Interviewer: A tryptophan sits on a helix of our target, an acylphosphatase from Lactobacillus, next to an arginine and a glycine-containing loop. A 79-residue minibinder is modelled against that site.

The target sequence is MGFFNKHKSERKSDPTDDSRETWQLTISGIVQGVGFRWSVLTLAQKMKMTGNVRNNSDRTVTITLQAELSRVNQFCAELPKNISQFARISNIKKEKLTKVSKMNGFHVLY

The starting binder is NSPYNGAQKIDKANKEEYLALFRKFRRIAIRRGAMSPEKADAIEERMKRLSEEEVRQGIFVLLDRYTKVAEELMRRLSQ

The predicted pose of the binder on its target:
Amino acid sequence: MGFFNKHKSERKSDPTDDSRETWQLTISGIVQGVGFRWSVLTLAQKMKMTGNVRNNSDRTVTITLQAELSRVNQFCAELPKNISQFARISNIKKEKLTKVSKMNGFHVLY
Amino acid sequence: NSPYNGAQKIDKANKEEYLALFRKFRRIAIRRGAMSPEKADAIEERMKRLSEEEVRQGIFVLLDRYTKVAEELMRRLSQ
């Protein structure tokens, strides 16, 4: 057992569950190579959020959250308070995704 | 939310736990040729003099910069 116990559960989704919201955040700024994805993981675990985070080739970061908009907005409000002094968020683009299978846990993607 | 016994989530770890995590990181990093033993020693000695929060943030930067090492470390910790 370690600090980052990651449990990945693969199961067939129920595509008829429209009550489940999935939001994609595209984060711009000084957000790669500064510990940002790990700060995101820590905040997501604290808030019991489901989703993932990955670096993009254009130096932005994508955070995917499977949660209601109100919870996503809380996450966005907390994010600047929970990142390192080396990181800087200049913009957060928020976009609702459709037809996303149920996700489990929160994961850093490589 | 994962139930745990002796280990803690990174957001709840104290300085000693962060230093132990760095020691696991450095072992992988040195074996993979990503970090010299001399560089790893210097980082560890500096972390001993830093605050808990500074060590935590330094580890996050290392994990973010050493992607293959971080991936292997996390895979091992999840076992």

How do they meet?

Designer: The binder's F60, L63 and M74 lie against the target's W38, while binder D64 hydrogen-bonds to the target backbone from G33 to F36 and forms a salt bridge with R37. All structures and outcomes here are computed predictions, with nothing measured in a lab.

Interviewer: Binder Q8 has no stable target contact, and T67 rests on target Y110. What is the impact of Q8L/T67D on binding strength?

Designer: Predicted binding strength increases greatly, making this the best design so far and the basis for what follows. The pose shifts, L8 meets target W38, and D67 forms a salt bridge with target R37 while still touching Y110. Both nonpolar packing and charge pairing could help, and their shares can't be separated.

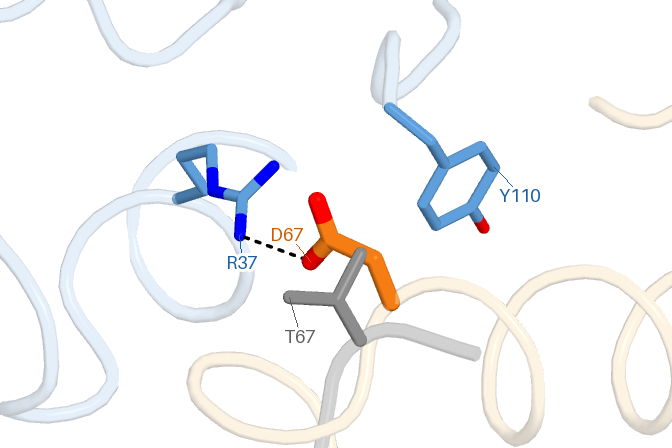
T67D beside target R37 and Y110, with the old side chain gray, the new one orange and target residues blue. Throughout, dashed lines are the polar contacts of just the one model drawn; the text follows the consensus of the predictions, so the two can differ.

Interviewer: Q57, in the binder's third helix, touches target S84. What would you anticipate from Q57Y?

Designer: Essentially no change in predicted binding, so Q57 stays. The tyrosine reaches target I83 as well as S84, and binder I10 settles against target T42, but the extra contact apparently adds little.

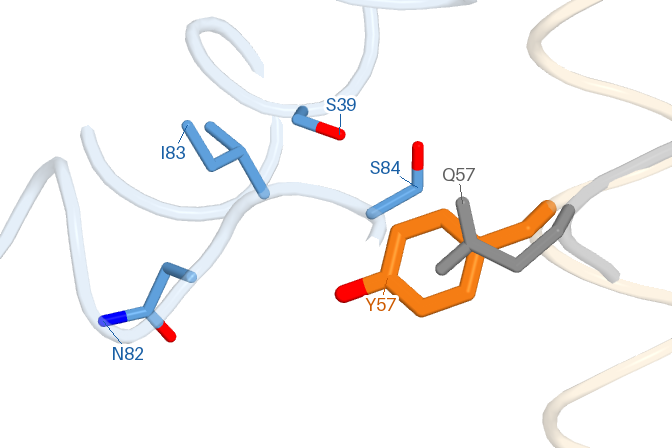
Q57Y with target S39, N82, I83 and S84.

Interviewer: R56, in the same helix, has no consistent target partner. Can I order R56D without worrying about losing binding?

Designer: No, predicted binding drops sharply, so R56 is kept. No reliable pose emerges, and the contacts don't explain the loss. Reversing the charge might disturb the binder's own fold or its longer-range attraction to the target.

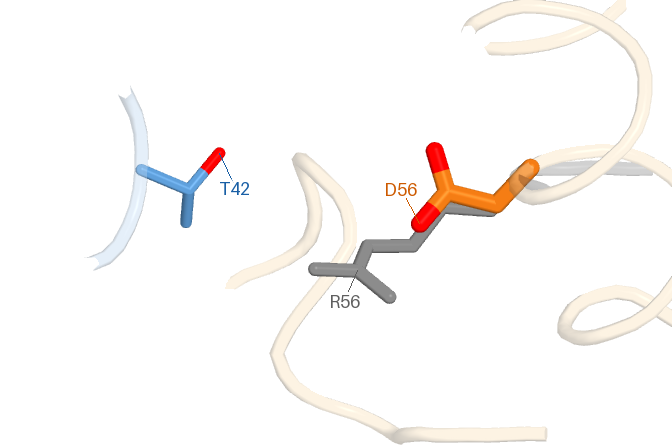
R56D laid onto the earlier design's pose, with target T42.

Interviewer: Binder V61 touches target V34, while L63 lies against target W38 and shares a backbone hydrogen bond with it. Does V61I/L63N tighten or loosen the modelled complex?

Designer: It loosens the modelled complex greatly, and neither mutation is kept. The binder can't be placed with confidence. Polar asparagine may be a poor neighbour for tryptophan, or the larger isoleucine may crowd the target loop.

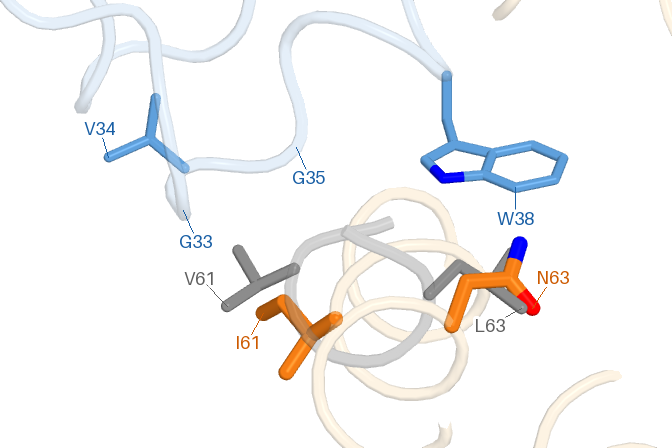
V61I/L63N laid onto the earlier design's pose, with target G33, V34, G35 and W38.

Interviewer: In the binder's fourth helix, D67 pairs with target R37 and touches Y110, while A70 grazes target W38 and Y110. What does D67M/A70F do to binding?

Designer: It severely weakens predicted binding and is set aside. The pose is too uncertain to read contacts from. Methionine can't form a salt bridge, and phenylalanine may not fit where alanine sits, so either could be responsible.

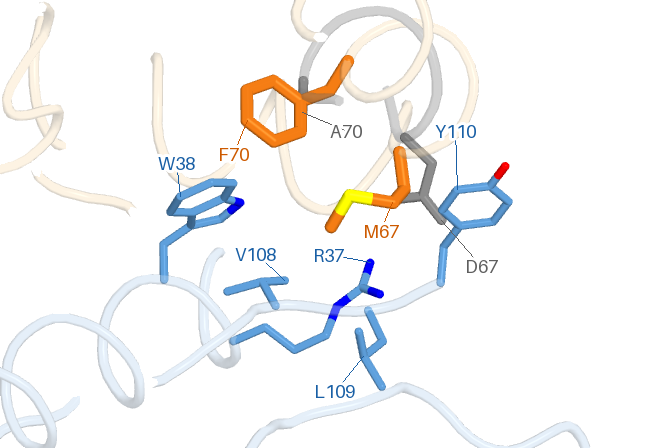
D67M/A70F with target R37, W38, V108, L109 and Y110.

Interviewer: Binder Q57 touches target S84, and D64 holds the target's G33 to F36 backbone, R37 and W38. Should I expect Q57E/D64E to leave binding intact, or change it?

Designer: Expect a large change for the worse, so both are dropped. E64 keeps the salt bridge and gains a hydrogen bond to target N55, but of the backbone bonds only the one to G33 survives. E57 just brushes target S84 and Q85, and binder R65 loses target G33. Aspartate's shorter reach probably suits this loop, though the new charge at 57 could also contribute.

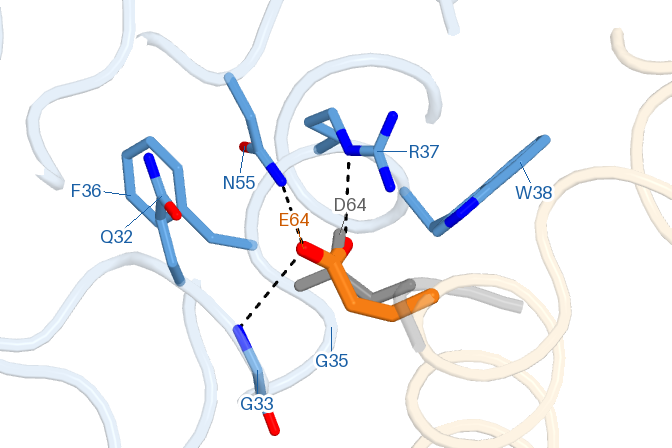
D64E with target G33, G35, F36, R37, W38 and N55.

Interviewer: Binder R65 hydrogen-bonds to the backbone of target G33, and M74 leans on target W38. How does R65H/M74F affect binding strength?

Designer: Computed binding strength decreases steeply, and the best design so far stands. F74 still meets target W38, but H65 has no lasting target contact. Histidine may be too short to reach the loop, although a rigid ring at 74 could also fit less well than flexible methionine.

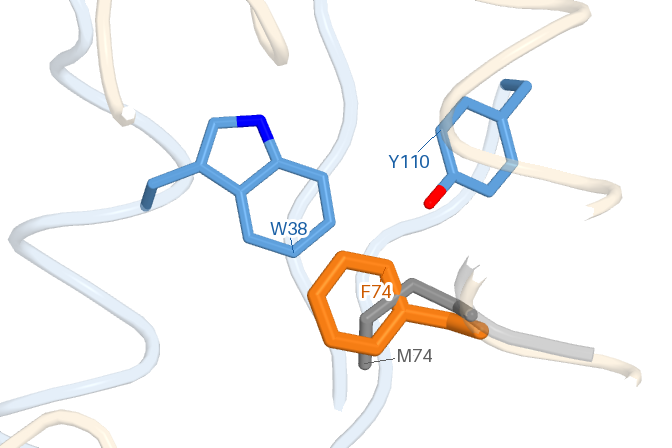
M74F with target W38 and Y110.

Interviewer: D11, in a binder loop, sits against target T42. What outcome would you anticipate for D11L?

Designer: About the same predicted binding, so D11 remains. Leucine touches the same threonine, and binder I10 picks up target W38. That suggests the charge at 11 isn't essential.

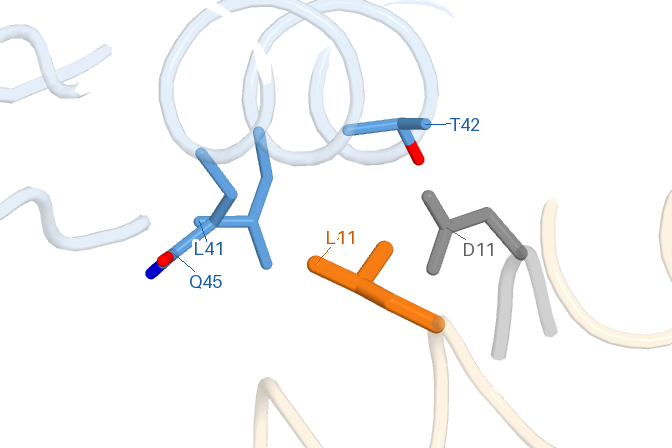
D11L with target L41, T42 and Q45.

Interviewer: Binder E71 lies against target Y110. Can I order E71Q without risking binding?

Designer: Yes, binding is predicted to hold steady, though without a gain E71 stays. Glutamine is similar in size and also touches target Y110, so this contact seems not to need a negative charge.

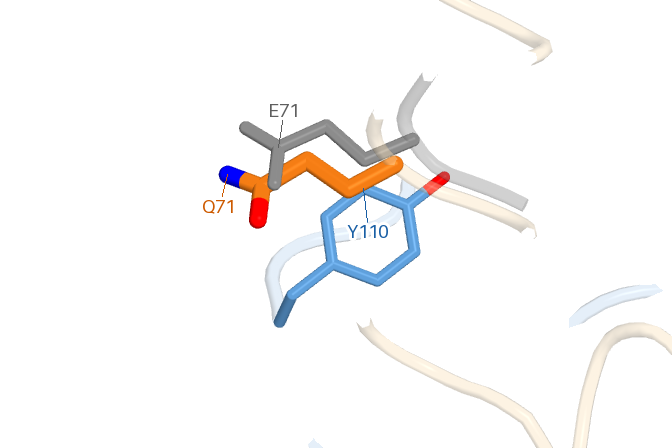
E71Q with target Y110.

Interviewer: The binder's I10 only skims target T42. In the model, does I10Y tighten or loosen the complex?

Designer: Neither; the modelled complex is about as tight, and I10 is retained. Tyrosine makes fuller contact with target T42, but covering more of that small side chain appears to bring little.

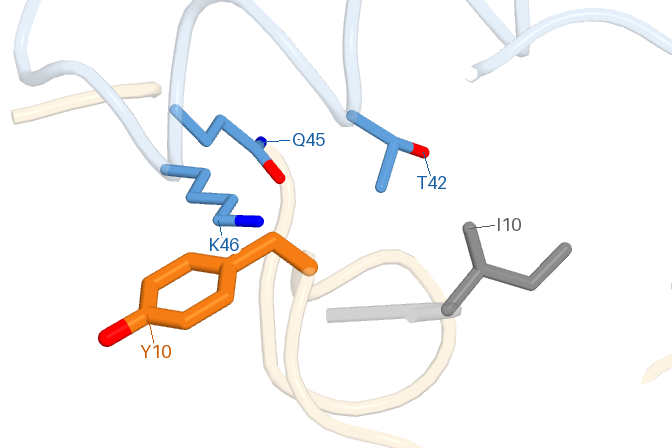
I10Y, with the old binder laid onto the new pose, near target T42, Q45 and K46.

Interviewer: Binder L8 touches target W38, and D67 engages target R37 and Y110. What does L8Q/D67P do to binding?

Designer: It weakens predicted binding by a wide margin and isn't adopted. Q8 only brushes target Q45, P67 has no salt bridge, and binder D64 loses its backbone hydrogen bond with target R37. Both contacts introduced by Q8L/T67D are gone, and proline may also distort the fourth helix.

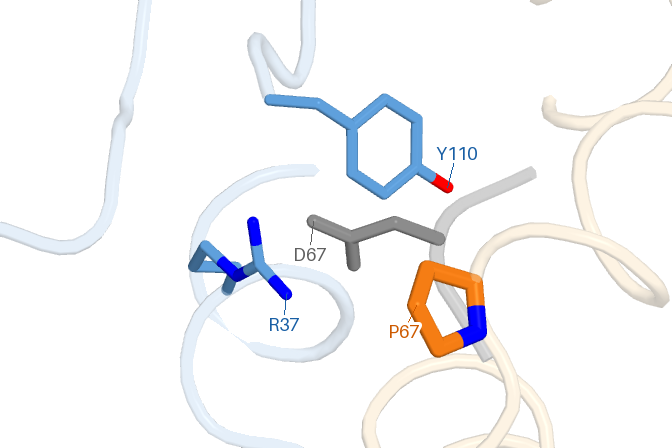
D67P with target R37 and Y110.

Interviewer: Suppose L8 stays, and we change the binder's D67, paired with target R37, and E71, on target Y110. Should I expect D67P/E71Q to leave binding intact?

Designer: Expect it to become much worse, so this is discarded too. Both new residues touch target Y110, but target R37 again loses the salt bridge from 67 and the backbone bond with binder D64. Since E71Q alone is neutral, the proline is the likely cause.

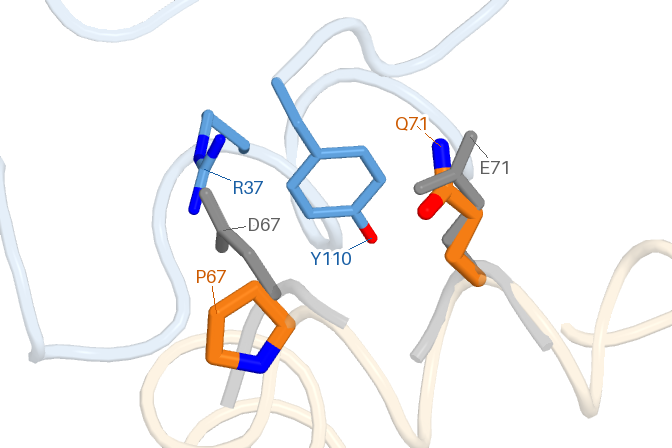
D67P/E71Q with target R37 and Y110.

Interviewer: Back to binder L8, resting on target W38. What is the impact of L8Y?

Designer: Predicted binding strength increases, and this becomes the best design so far, carrying Y8 and D67 forward. Y8 trades the tryptophan contact for a backbone hydrogen bond with target Q45, while binder I10 settles onto target L41 and T42. The gain may come from better seating of the whole loop along the target helix.

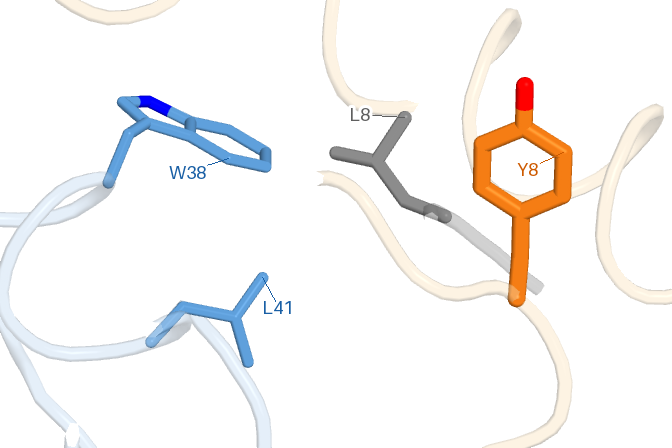
L8Y with target W38 and L41.

Interviewer: Binder K9 grazes target Q45, and E71 still touches target Y110. What would you anticipate from K9R/E71P?

Designer: A steep decline in predicted binding, so neither is kept. R9 hydrogen-bonds to target Q45 and P71 has a backbone bond with target Y110, yet binder I10 leaves target L41 and T42, and binder D64 stops touching W38. Proline may bend the helix and unseat the binder, though its effect isn't isolated.

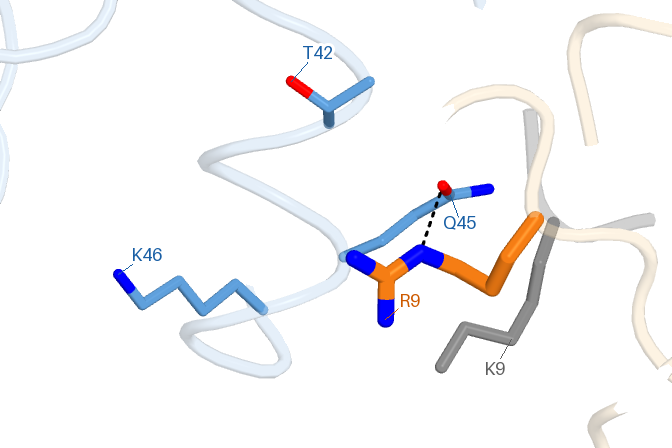
K9R with target T42, Q45 and K46.

Interviewer: S2, near the start of the binder, makes no regular contact with the target. Can I order S2T without losing binding?

Designer: Yes, predicted binding holds steady, and S2 stays. Threonine finds no regular partner either, as seems reasonable for a conservative change away from the interface.

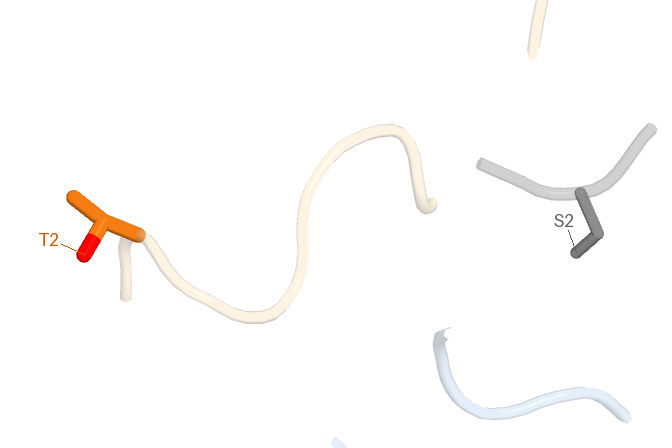
S2T, with the old binder laid onto the new pose and no target residue close enough to draw.

Interviewer: Binder R56 lightly touches target T42, while F60 spans target W38, S39 and T42. Does R56K/F60N tighten or loosen the complex?

Designer: It loosens the modelled complex greatly, leaving the best design so far unchanged. N60 keeps only target W38, K56 has no stable partner, and binder loop contacts rearrange. Losing the broad aromatic ring is a plausible cause, but position 56 is sensitive to aspartate, so lysine there can't be assumed harmless.

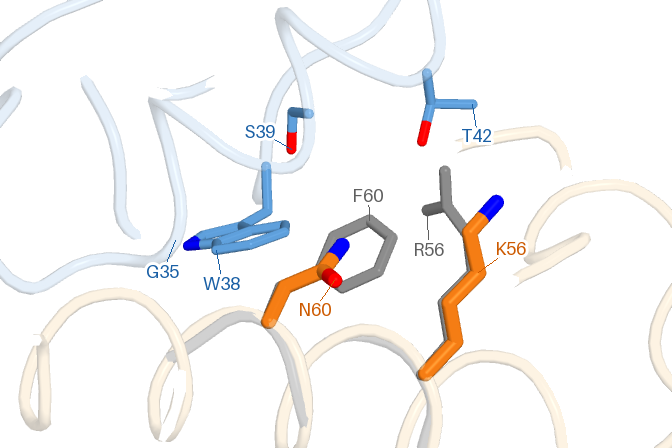
R56K/F60N with target G35, W38, S39 and T42.

Interviewer: Binder R65 bonds to the backbone of target G33, and E71 meets target Y110. What does R65Y/E71R do to binding?

Designer: It weakens computed binding sharply and isn't carried forward. R71 still touches target Y110, but Y65 loses the target loop, and binder Y8 and I10 lose their hold on the target helix. As with histidine, the missing arginine bond may matter, though so may the charge reversal at 71.

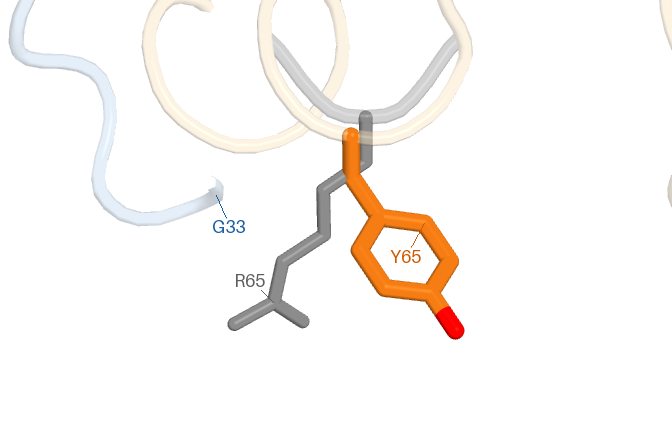
R65Y with target G33.

Interviewer: Binder A70 now rests on target W38, with E71 on target Y110. Should I expect A70P/E71K to leave binding intact, or change it?

Designer: Expect a change, much for the worse, so neither stays. P70 touches both target rings and K71 still meets Y110, so the contacts don't account for it. Helix strain from proline or the reversed charge might.

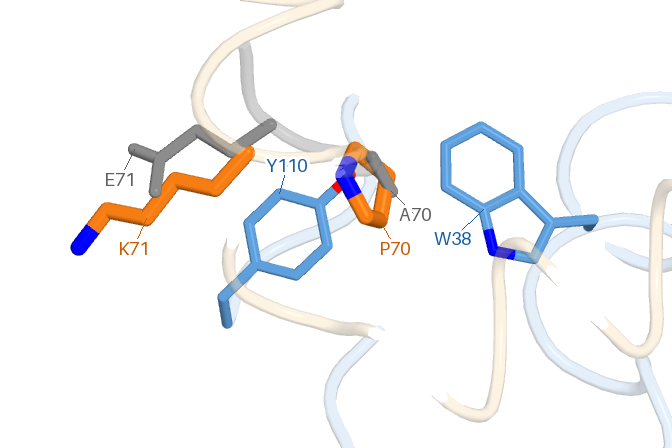
A70P/E71K with target W38 and Y110.

Interviewer: Which design is best overall?

Designer: The one carrying Q8Y/T67D relative to the start. Its predicted binding is far better than the starting binder's, and its interface is modelled with confidence.

Its sequence is NSPYNGAYKIDKANKEEYLALFRKFRRIAIRRGAMSPEKADAIEERMKRLSEEEVRQGIFVLLDRYDKVAEELMRRLSQ

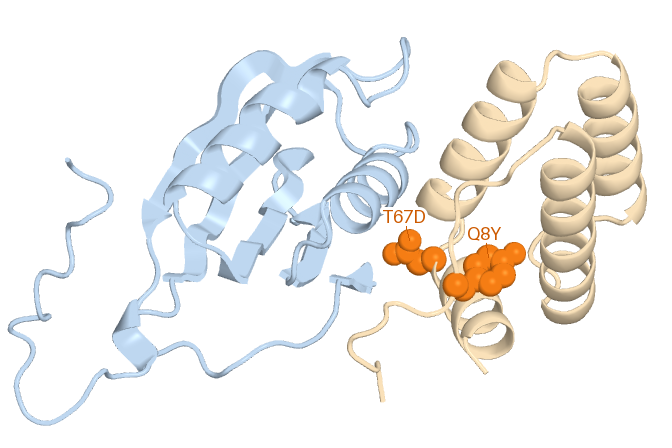
The whole final complex, with the target pale blue, the binder pale orange and the Q8Y/T67D side chains as orange spheres.

Interviewer: So what does this target want from a binder?

Designer: The predictions favor aspartate at binder position 64, short enough to nest against the target's G33 to F36 backbone, and another at 67, so that both pair with target R37. They favor arginine at 65 reaching target G33, and nonpolar side chains around target W38, supplied by F60, L63, A70 and M74. Most of that is inferred from paired mutations. Single mutations support tyrosine over leucine at 8 and arginine over aspartate at 56, while binder positions 2, 10, 11, 57 and 71 each tolerate a substitution without gaining from it.

The predictions argue against proline in the fourth helix and, less directly, against lengthening D64, replacing R65, putting small polar residues at 60 or 63, or placing a positive charge at 71. Extra contacts at the edges don't appear to make up for a poorer fit around the target's loop, R37 and W38.